User: The target is an Ig-like domain-containing protein from Microbacterium: MLRALDPAESPASDAYRVPWHVDRDDPAHPLIVNESPDALTYVRIHVADGDHAPDRESWGRMGPGESRELCLCGCDLDDTTVTITWFRADGELEWAWAFVL

The starting nanobody, numbered sequentially, is: EVQLVESGGGLVQAGDSLRLSCTASGRNANKGFVAWFRQAPGKEREFVSVILLLIGMTDYADSVRGRFSISADSAKNTVYLQMNSLKPEDTAVYYCAVVLENDWHYAYRPGKYDHWGQGTQVTVSS

Computed backbone of the complex, before any changes:
């Protein structure tokens, strides 16, 4: 079977941590930072506000220490979920992390 | 808070199919990671399948790959587990679990989940 993610491969996966830091000083404009030493590729942001089609932004490549602001100005923050998806620079496995504000 | 109700379990014969449902209610019910776990008597709870609702990513334990399918109906706040070609070794109590914040890579770990259903029994006779 080919899988984008394989939780059964746990021992190898424990070596990699979620690379993202979210600065919530202004929760309507969180700053998302790649705090890893690696460039991340095909970075995409998925925002769900309410129960309908998610809004998606493509951020492309983010190098170490790079940050981007996400605008949630029109969102109900208590009802907003954000998911980041990305690849590592030399990997074929898609990674995902979901958070709330 | 989120509340989860599983349904659809029962006694079936090997080779049969069942569809389990996990219906969520409460604030944030149709969000985050939803996973199925199962626990056979005398065994530890094991991962079965997961969906990340926002983007539709799914994964499965190797033991069920190709036989089980996870899906969601957002209008009903319900996640389904379609179980085909059932075997006696699939006999277990099946639990659904949810969490709003998780790393996809750790989605198989039961300790990452905040809310759990009460479980529904699936028994597969030979």
């Amino acid at each position: 079977m080919l899988r984008a993610l394989d939780p059964a491969e746990s021992p190898a996966s424990d070596a990699y941590r979620v690379p993202w830091h979210v600065d919530r000083d202004d929760p309507a404009h969180p700053l998302i930072v790649n705090e890893s030493p690696d460039a991340l590729t095909y970075v995409r942001i998925h925002v769900a506000d309410g129960d309908h089609a998610p809004d998606r932004e493509s951020w492309g490549r983010m190098g170490p220490g790079e940050s981007r602001e996400l605008c949630l100005c029109g969102c109900d923050l208590d009802d907003t979920t954000v998911t980041i998806t990305w690849f590592r620079a030399d990997g074929e496995l898609e990674w995902a992390w979901a958070f709330v504000l | 808070e989120v509340q989860l109700v599983e349904s659809g379990g029962g006694l079936v014969q090997a080779g049969d199919s069942l569809r389990l449902s996990c219906t969520a209610s409460g604030r944030n019910a149709n969000k985050g990671f939803v996973a199925w776990f199962r626990q056979a008597p005398g065994k530890e709870r094991e991962f079965v399948s997961v969906i990340l609702l926002l983007i539709g990513m799914t994964d499965y334990a190797d033991s069920v790959r190709g036989r089980f399918s996870i899906s969601a109906d957002s209008a009903k706040n319900t996640v389904y587990l379609q179980m085909n070609s059932l075997k006696p070794e699939d006999t277990a109590v099946y639990y659904c679990a949810v969490v709003l914040e998780n790393d996809w890579h750790y989605a198989y770990r039961p300790g990452k989940y905040d809310h759990w259903g009460q479980g529904t029994q699936v028994t597969v006779s030979s």

Model: All structures and changes in binding here are computed, not measured.

User: Would p.Asn28Arg + p.Met57Arg + p.Asp59Trp change how the nanobody binds?

Model: Yes, predicted binding is far stronger. In CDR2, Arg57 trades methionine's contact with target Ala96 for a salt bridge and backbone hydrogen bond to Glu94. Trp59 covers target Asp6 and Pro7, and in CDR1, Arg28 reaches the backbone of target Leu77 and Asp78. The pose shifts too, so no single swap earns the credit. This mutant becomes the incumbent.

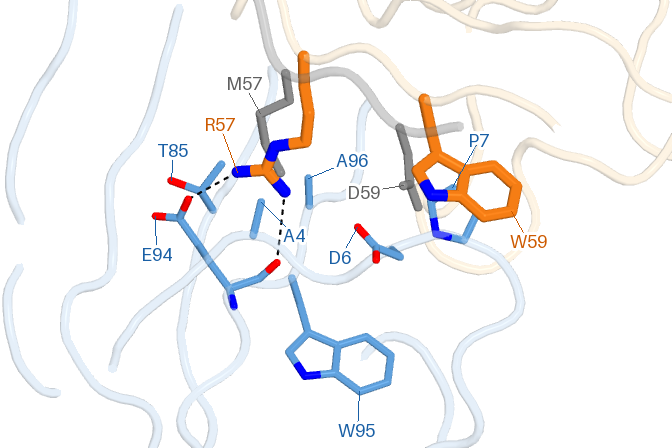
Swaps p.Met57Arg + p.Asp59Trp near target Glu94, Asp6 and Pro7, with old side chains gray, new ones orange and target residues blue. Dashes in these pictures mark polar contacts in a single prediction; the text follows the consensus of the predictions, so the two can differ.

User: What is your verdict on p.Leu54Ile + p.Ile55Tyr + p.Leu100Phe?

Model: Unfavourable; predicted binding falls. Leu54 nestles against target His46 to Ala48, Pro54, Val82 and Thr83, but isoleucine keeps only Ala48 and Pro54. In CDR3, Phe100 merely grazes target Val100, where leucine fits closely. Tyr55's new hydrogen bond to target Glu94 apparently cannot compensate.

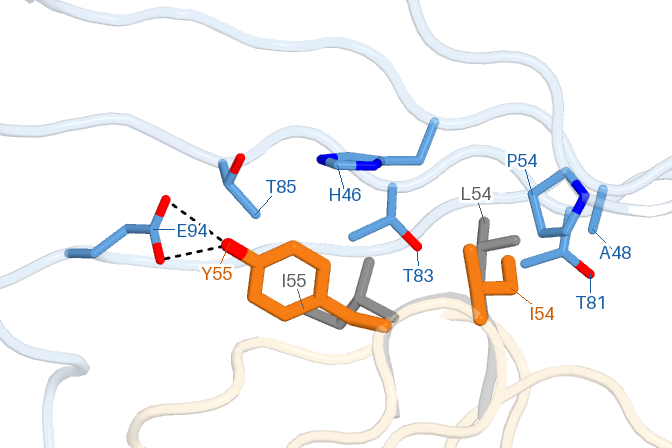
Swaps p.Leu54Ile + p.Ile55Tyr near target His46, Ala48 and Pro54.

User: Quick check on p.Arg28Tyr + p.Phe33Leu + p.Glu101Trp: gain, loss or wash?

Model: A large predicted loss, with no reliable bound structure. In the incumbent, Arg28 lies against target Asp78 and Asp79, Phe33 meets target Ala98, and Glu101 accepts a hydrogen bond from target Val100's backbone. Tryptophan's side chain cannot do that, which may contribute.

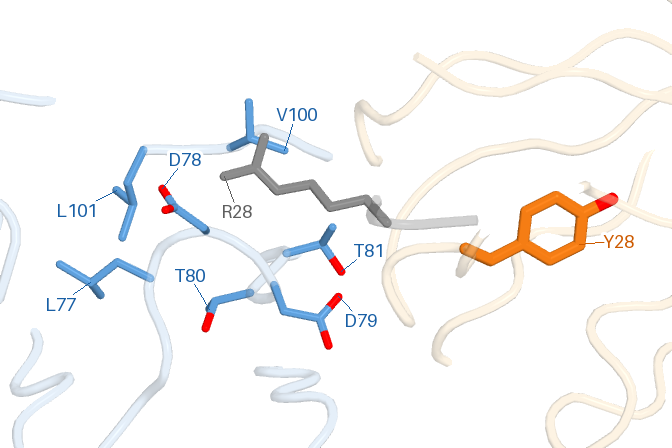
Swap p.Arg28Tyr laid onto the earlier pose, near target Asp78 and Asp79.

User: How would a binder carrying p.Arg27Phe + p.Leu54Pro fare?

Model: Likely far worse than the incumbent; its placement becomes uncertain. Phenylalanine cannot keep Arg27's salt bridge to target Asp78, and proline probably cannot fill Leu54's broad site.

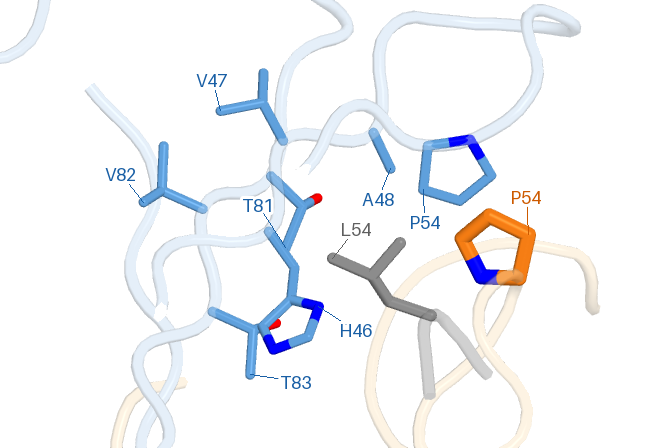
Swap p.Leu54Pro near target His46, Val47 and Ala48.

User: Could p.Arg28Asn + p.Asn102Gly + p.Asp103Ala cost the binder some grip?

Model: No, the predicted grip tightens, making this the incumbent. The restored Asn28 still bonds to target Asp78's backbone. Gly102 keeps the backbone pairing with target Ala98, while Ala103 retreats from target Val18. Binder His105 and Tyr106 gain hydrogen bonds to target Tyr16's backbone, though His105 loses one to Glu9. Smaller side chains may let CDR3 settle better.

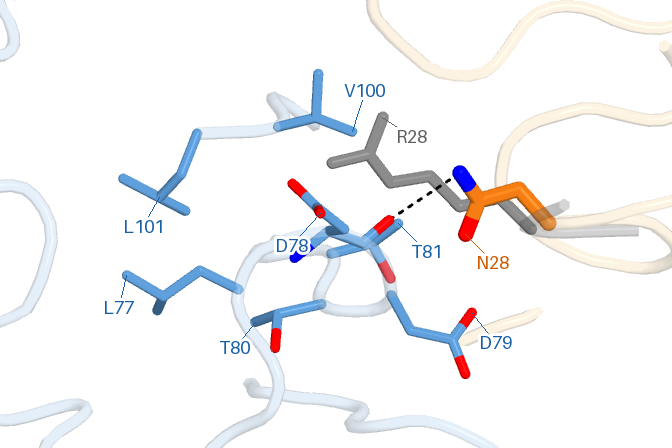
Swap p.Arg28Asn near target Asp78 and Asp79.

User: What would you expect from p.Arg27Tyr + p.Leu100Gly + p.Ala103Arg?

Model: Probably much weaker binding, as no dependable complex emerges. The swaps remove Arg27's salt bridge, now to target Asp76, and Leu100's contact with target Val100. Arg103 might also crowd target Val18 and Trp97, which alanine only brushes.

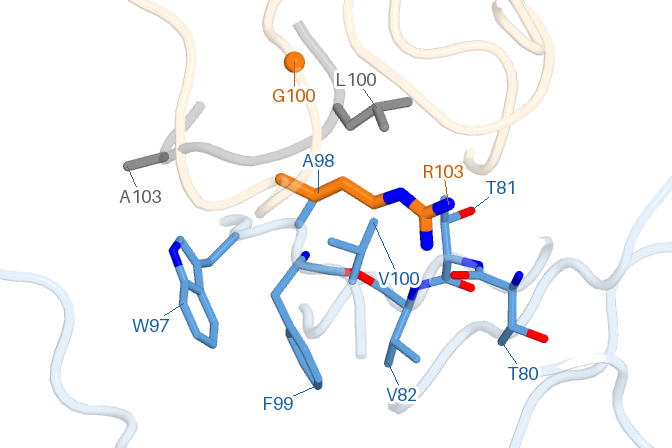
Swaps p.Ala103Arg + p.Leu100Gly laid onto the earlier pose, near target Trp97 to Val100.

User: Would p.Leu54Trp + p.Arg57Tyr + p.His105Arg bind any differently?

Model: Yes, far more weakly in the prediction, with no settled pose. Tryptophan may overfill Leu54's site, and Tyr57 forfeits the charge pairing with target Glu94. Arginine also replaces the His105 ring that rests against target Trp95.

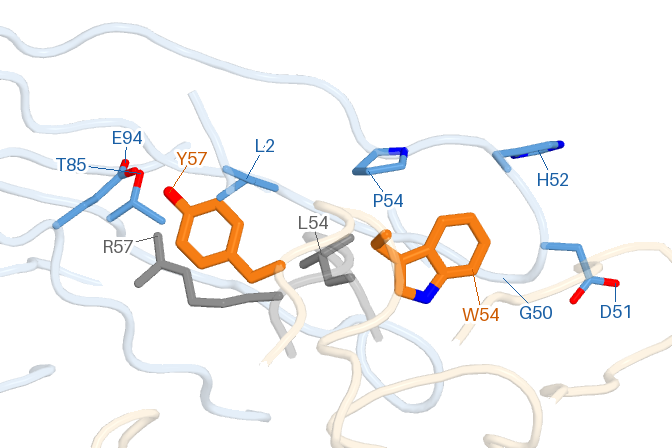
Swaps p.Leu54Trp + p.Arg57Tyr near target Pro54 and Glu94.

User: How do you rate p.Glu101Gln + p.Gly102Ala?

Model: Very unfavourable; predicted binding drops and the pose is unreliable. The incumbent's contacts with target Ala98 to Val100 don't explain this, since both replacements could in principle keep them. Perhaps 101 needs its charge, or 102 needs a backbone shape that glycine and asparagine adopt more readily than alanine.

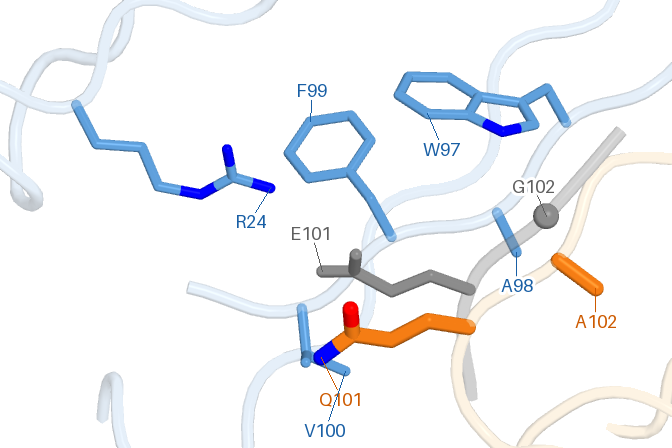
Swaps p.Glu101Gln + p.Gly102Ala near target Ala98 to Val100.

User: Is p.Arg27Lys + p.Tyr106Phe a gain, loss or wash?

Model: A predicted wash, so the incumbent stays. Lys27 touches target Asp78 instead of bridging to Asp76. Phe106 loses the hydrogen bond to target Tyr16 but leans on Asp14, and binder Leu100 slips off target Val100. The lost contacts seem dispensable or offset.

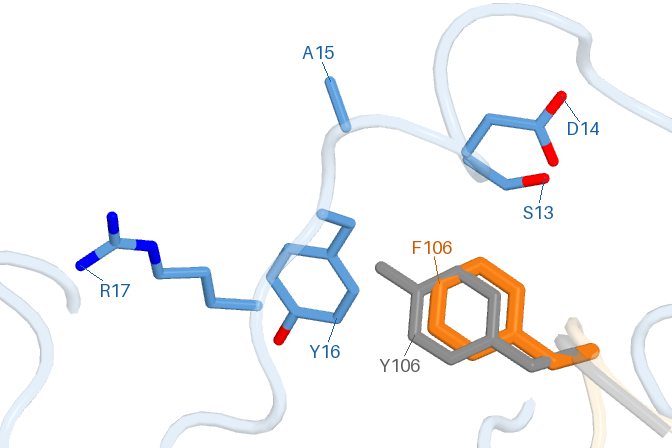
Swap p.Tyr106Phe near target Asp14 and Tyr16.

User: With p.Trp59Met + p.Glu101Lys + p.Ala103Ile, how would the binder compare?

Model: Likely far worse, without a credible docked structure. Met59 gives up the flat ring that suits target Pro7, Lys101 reverses the charge near target Arg24, and Ile103 adds bulk near target Val18. Any could be responsible.

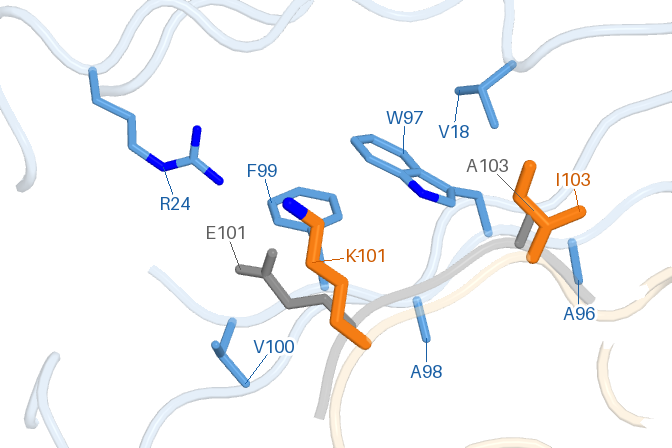
Swaps p.Glu101Lys + p.Ala103Ile near target Arg24, Val18 and Phe99.

User: Might p.Leu100Ser + p.Gly102Asp + p.Tyr108Arg loosen the grip?

Model: Yes, the predicted grip loosens greatly and the pose is in doubt. Ser100 offers little nonpolar surface to target Val100, and Asp102 puts a charge where the backbone pairs with target Ala98. Tyr108 has no consistent contact in this incumbent, so its part is unclear.

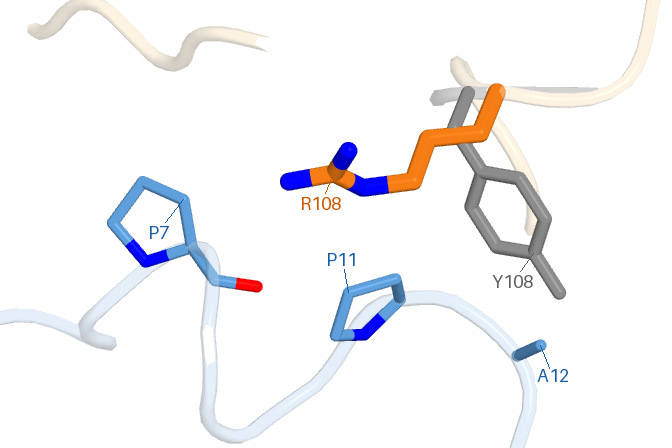
Swap p.Tyr108Arg laid onto the earlier pose, near target Pro7 and Pro11.

User: What should p.Trp59Asp + p.Gly102Leu + p.Ala103Thr do to binding strength?

Model: Probably weaken it sharply; no trustworthy pose remains. Asp59 removes the ring against target Pro7, while Leu102 and Thr103 may hinder CDR3's close approach to target Ala98.

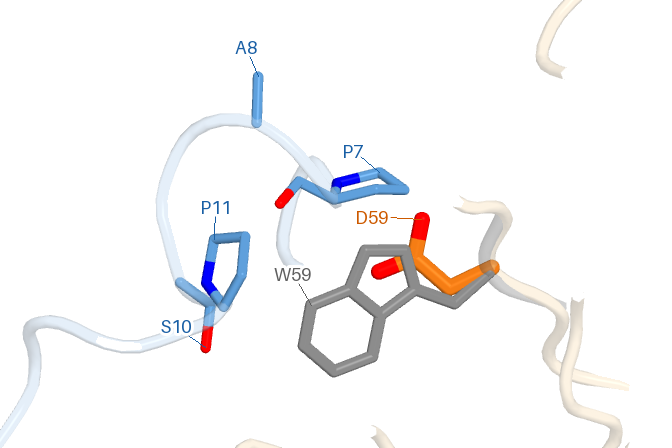
Swap p.Trp59Asp laid onto the earlier pose, near target Pro7 and Ala8.

User: Would p.Gly102Leu + p.Ala103Ser + p.His105Asp differ from the incumbent?

Model: Yes, predicted binding is far weaker, with the complex unresolved. Leu102 again adds bulk opposite target Ala98, and Ser103 adds a hydroxyl near Val18. Asp105 lacks a ring for target Trp95 and might repel target Asp14.

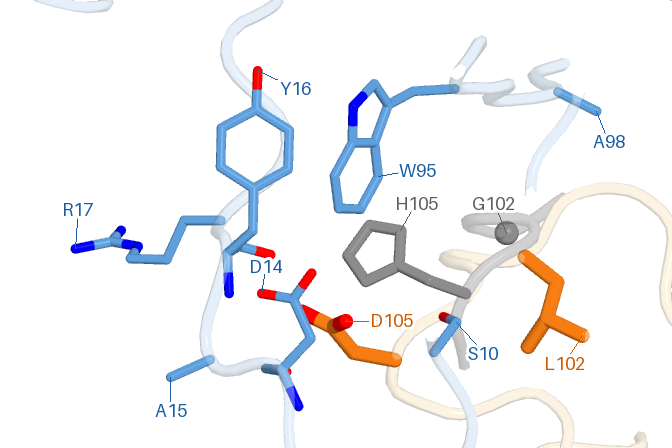
Swaps p.His105Asp + p.Gly102Leu laid onto the earlier pose, near target Tyr16, Trp95 and Ala98.

User: Your verdict on p.Leu52Glu + p.Leu54Ile + p.Leu100Glu?

Model: Strongly unfavourable; predicted binding falls and no convincing arrangement appears. Glu52 would sit near target Ala96 and Ala98, and Glu100 against target Val100, probably poor surroundings for charges. Ile54 repeats a swap that earlier lost contacts.

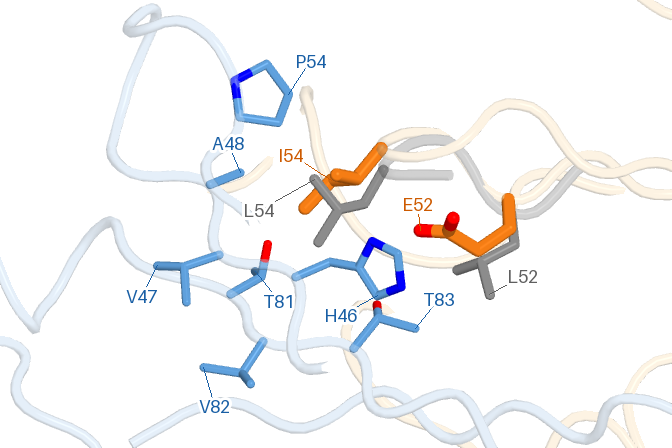
Swaps p.Leu54Ile + p.Leu52Glu laid onto the earlier pose, near target Ala48 and Thr83.

User: Gain, loss or wash for p.Phe33Ile + p.Glu101Asp?

Model: A predicted gain, and the new incumbent. Ile33 draws back from target Ala98, while Asp101 keeps its charge, its contact with target Phe99 and its bond to Val100's backbone. Binder Arg27 now bridges to target Asp78, Lys31 takes over Asn28's bond to that residue's backbone, and Leu52 meets target Thr83. The smaller residues may allow closer seating.

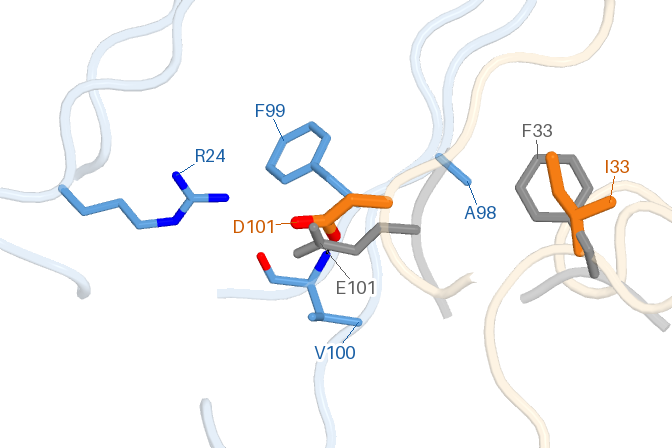
Swaps p.Glu101Asp + p.Phe33Ile near target Ala98 to Val100.

User: How would the binder do with p.Ile55His + p.Tyr108Lys?

Model: Likely far worse, with no assured pose. In this incumbent, Tyr108 lies against target Pro7 and Ala8 and hydrogen-bonds to Asp14, a combination lysine may struggle to match. His55 also makes the contact with target His46 and Thr83 more polar.

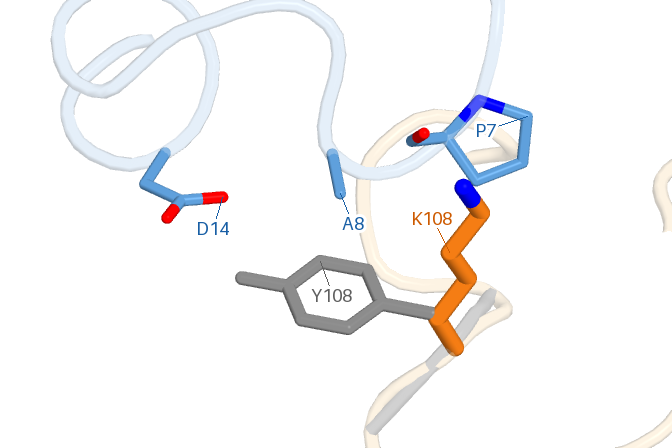
Swap p.Tyr108Lys laid onto the earlier pose, near target Pro7, Ala8 and Asp14.

User: Could p.Leu54Asp + p.Ile55Tyr + p.Tyr108Gly weaken its hold?

Model: Yes, the predicted hold weakens greatly. Asp54 hydrogen-bonds to target Thr81 but otherwise retains only Ala48, and Gly108 abandons nearly all of tyrosine's contacts. Tyr55 adds target Thr85 and binder Asp101 bridges to target Arg24, apparently too little to offset the lost packing.

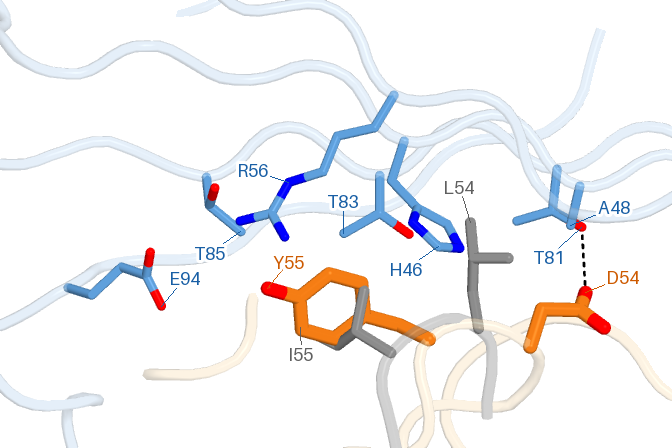
Swaps p.Leu54Asp + p.Ile55Tyr near target His46, Ala48 and Thr81.

User: Which design is best overall, and what does this target want?

Model: The best carries p.Phe33Ile + p.Met57Arg + p.Asp59Trp + p.Glu101Asp + p.Asn102Gly + p.Asp103Ala, with a confidently modelled interface and far stronger predicted binding than the start: EVQLVESGGGLVQAGDSLRLSCTASGRNANKGIVAWFRQAPGKEREFVSVILLLIGRTWYADSVRGRFSISADSAKNTVYLQMNSLKPEDTAVYYCAVVLDGAWHYAYRPGKYDHWGQGTQVTVSS

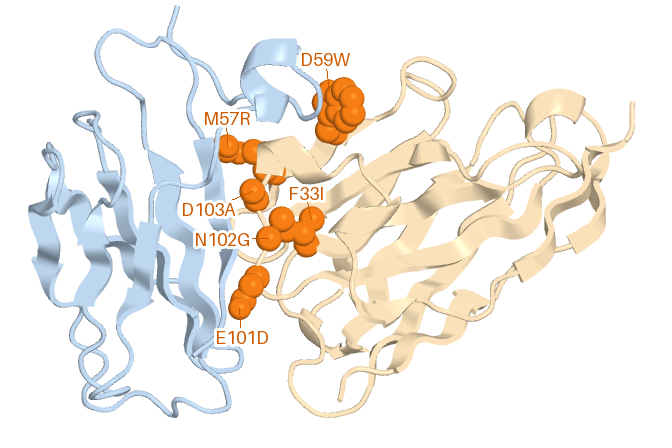
The final complex, target pale blue and binder pale orange, with side chains that differ from the start as orange spheres.

Since swaps always come in groups, individual preferences are inferences. In CDR2, the predictions favor Leu54 and Ile55 against the target strands around His46 and Thr83, Arg57 opposite target Glu94, and Trp59 over target Pro7. In CDR1, they favor positive side chains at 27 and 31 beside target Asp78 and Asp79.

In CDR3, they favor Leu100 against target Val100, an acid at 101, and small residues at 102 and 103, with the backbones of Gly102 and Trp104 pairing with target Ala98 and Ala96. Binder His105, Tyr106 and Tyr108 supply rings and hydrogen bonds around target Pro7, Asp14 and Tyr16, and Arg109 bridges to Asp14.

The predictions argue against replacing the binder's Leu54 or Leu100, adding bulk at 102 or 103, removing the negative charge at 101, or stripping the rings from 59, 105 or 108.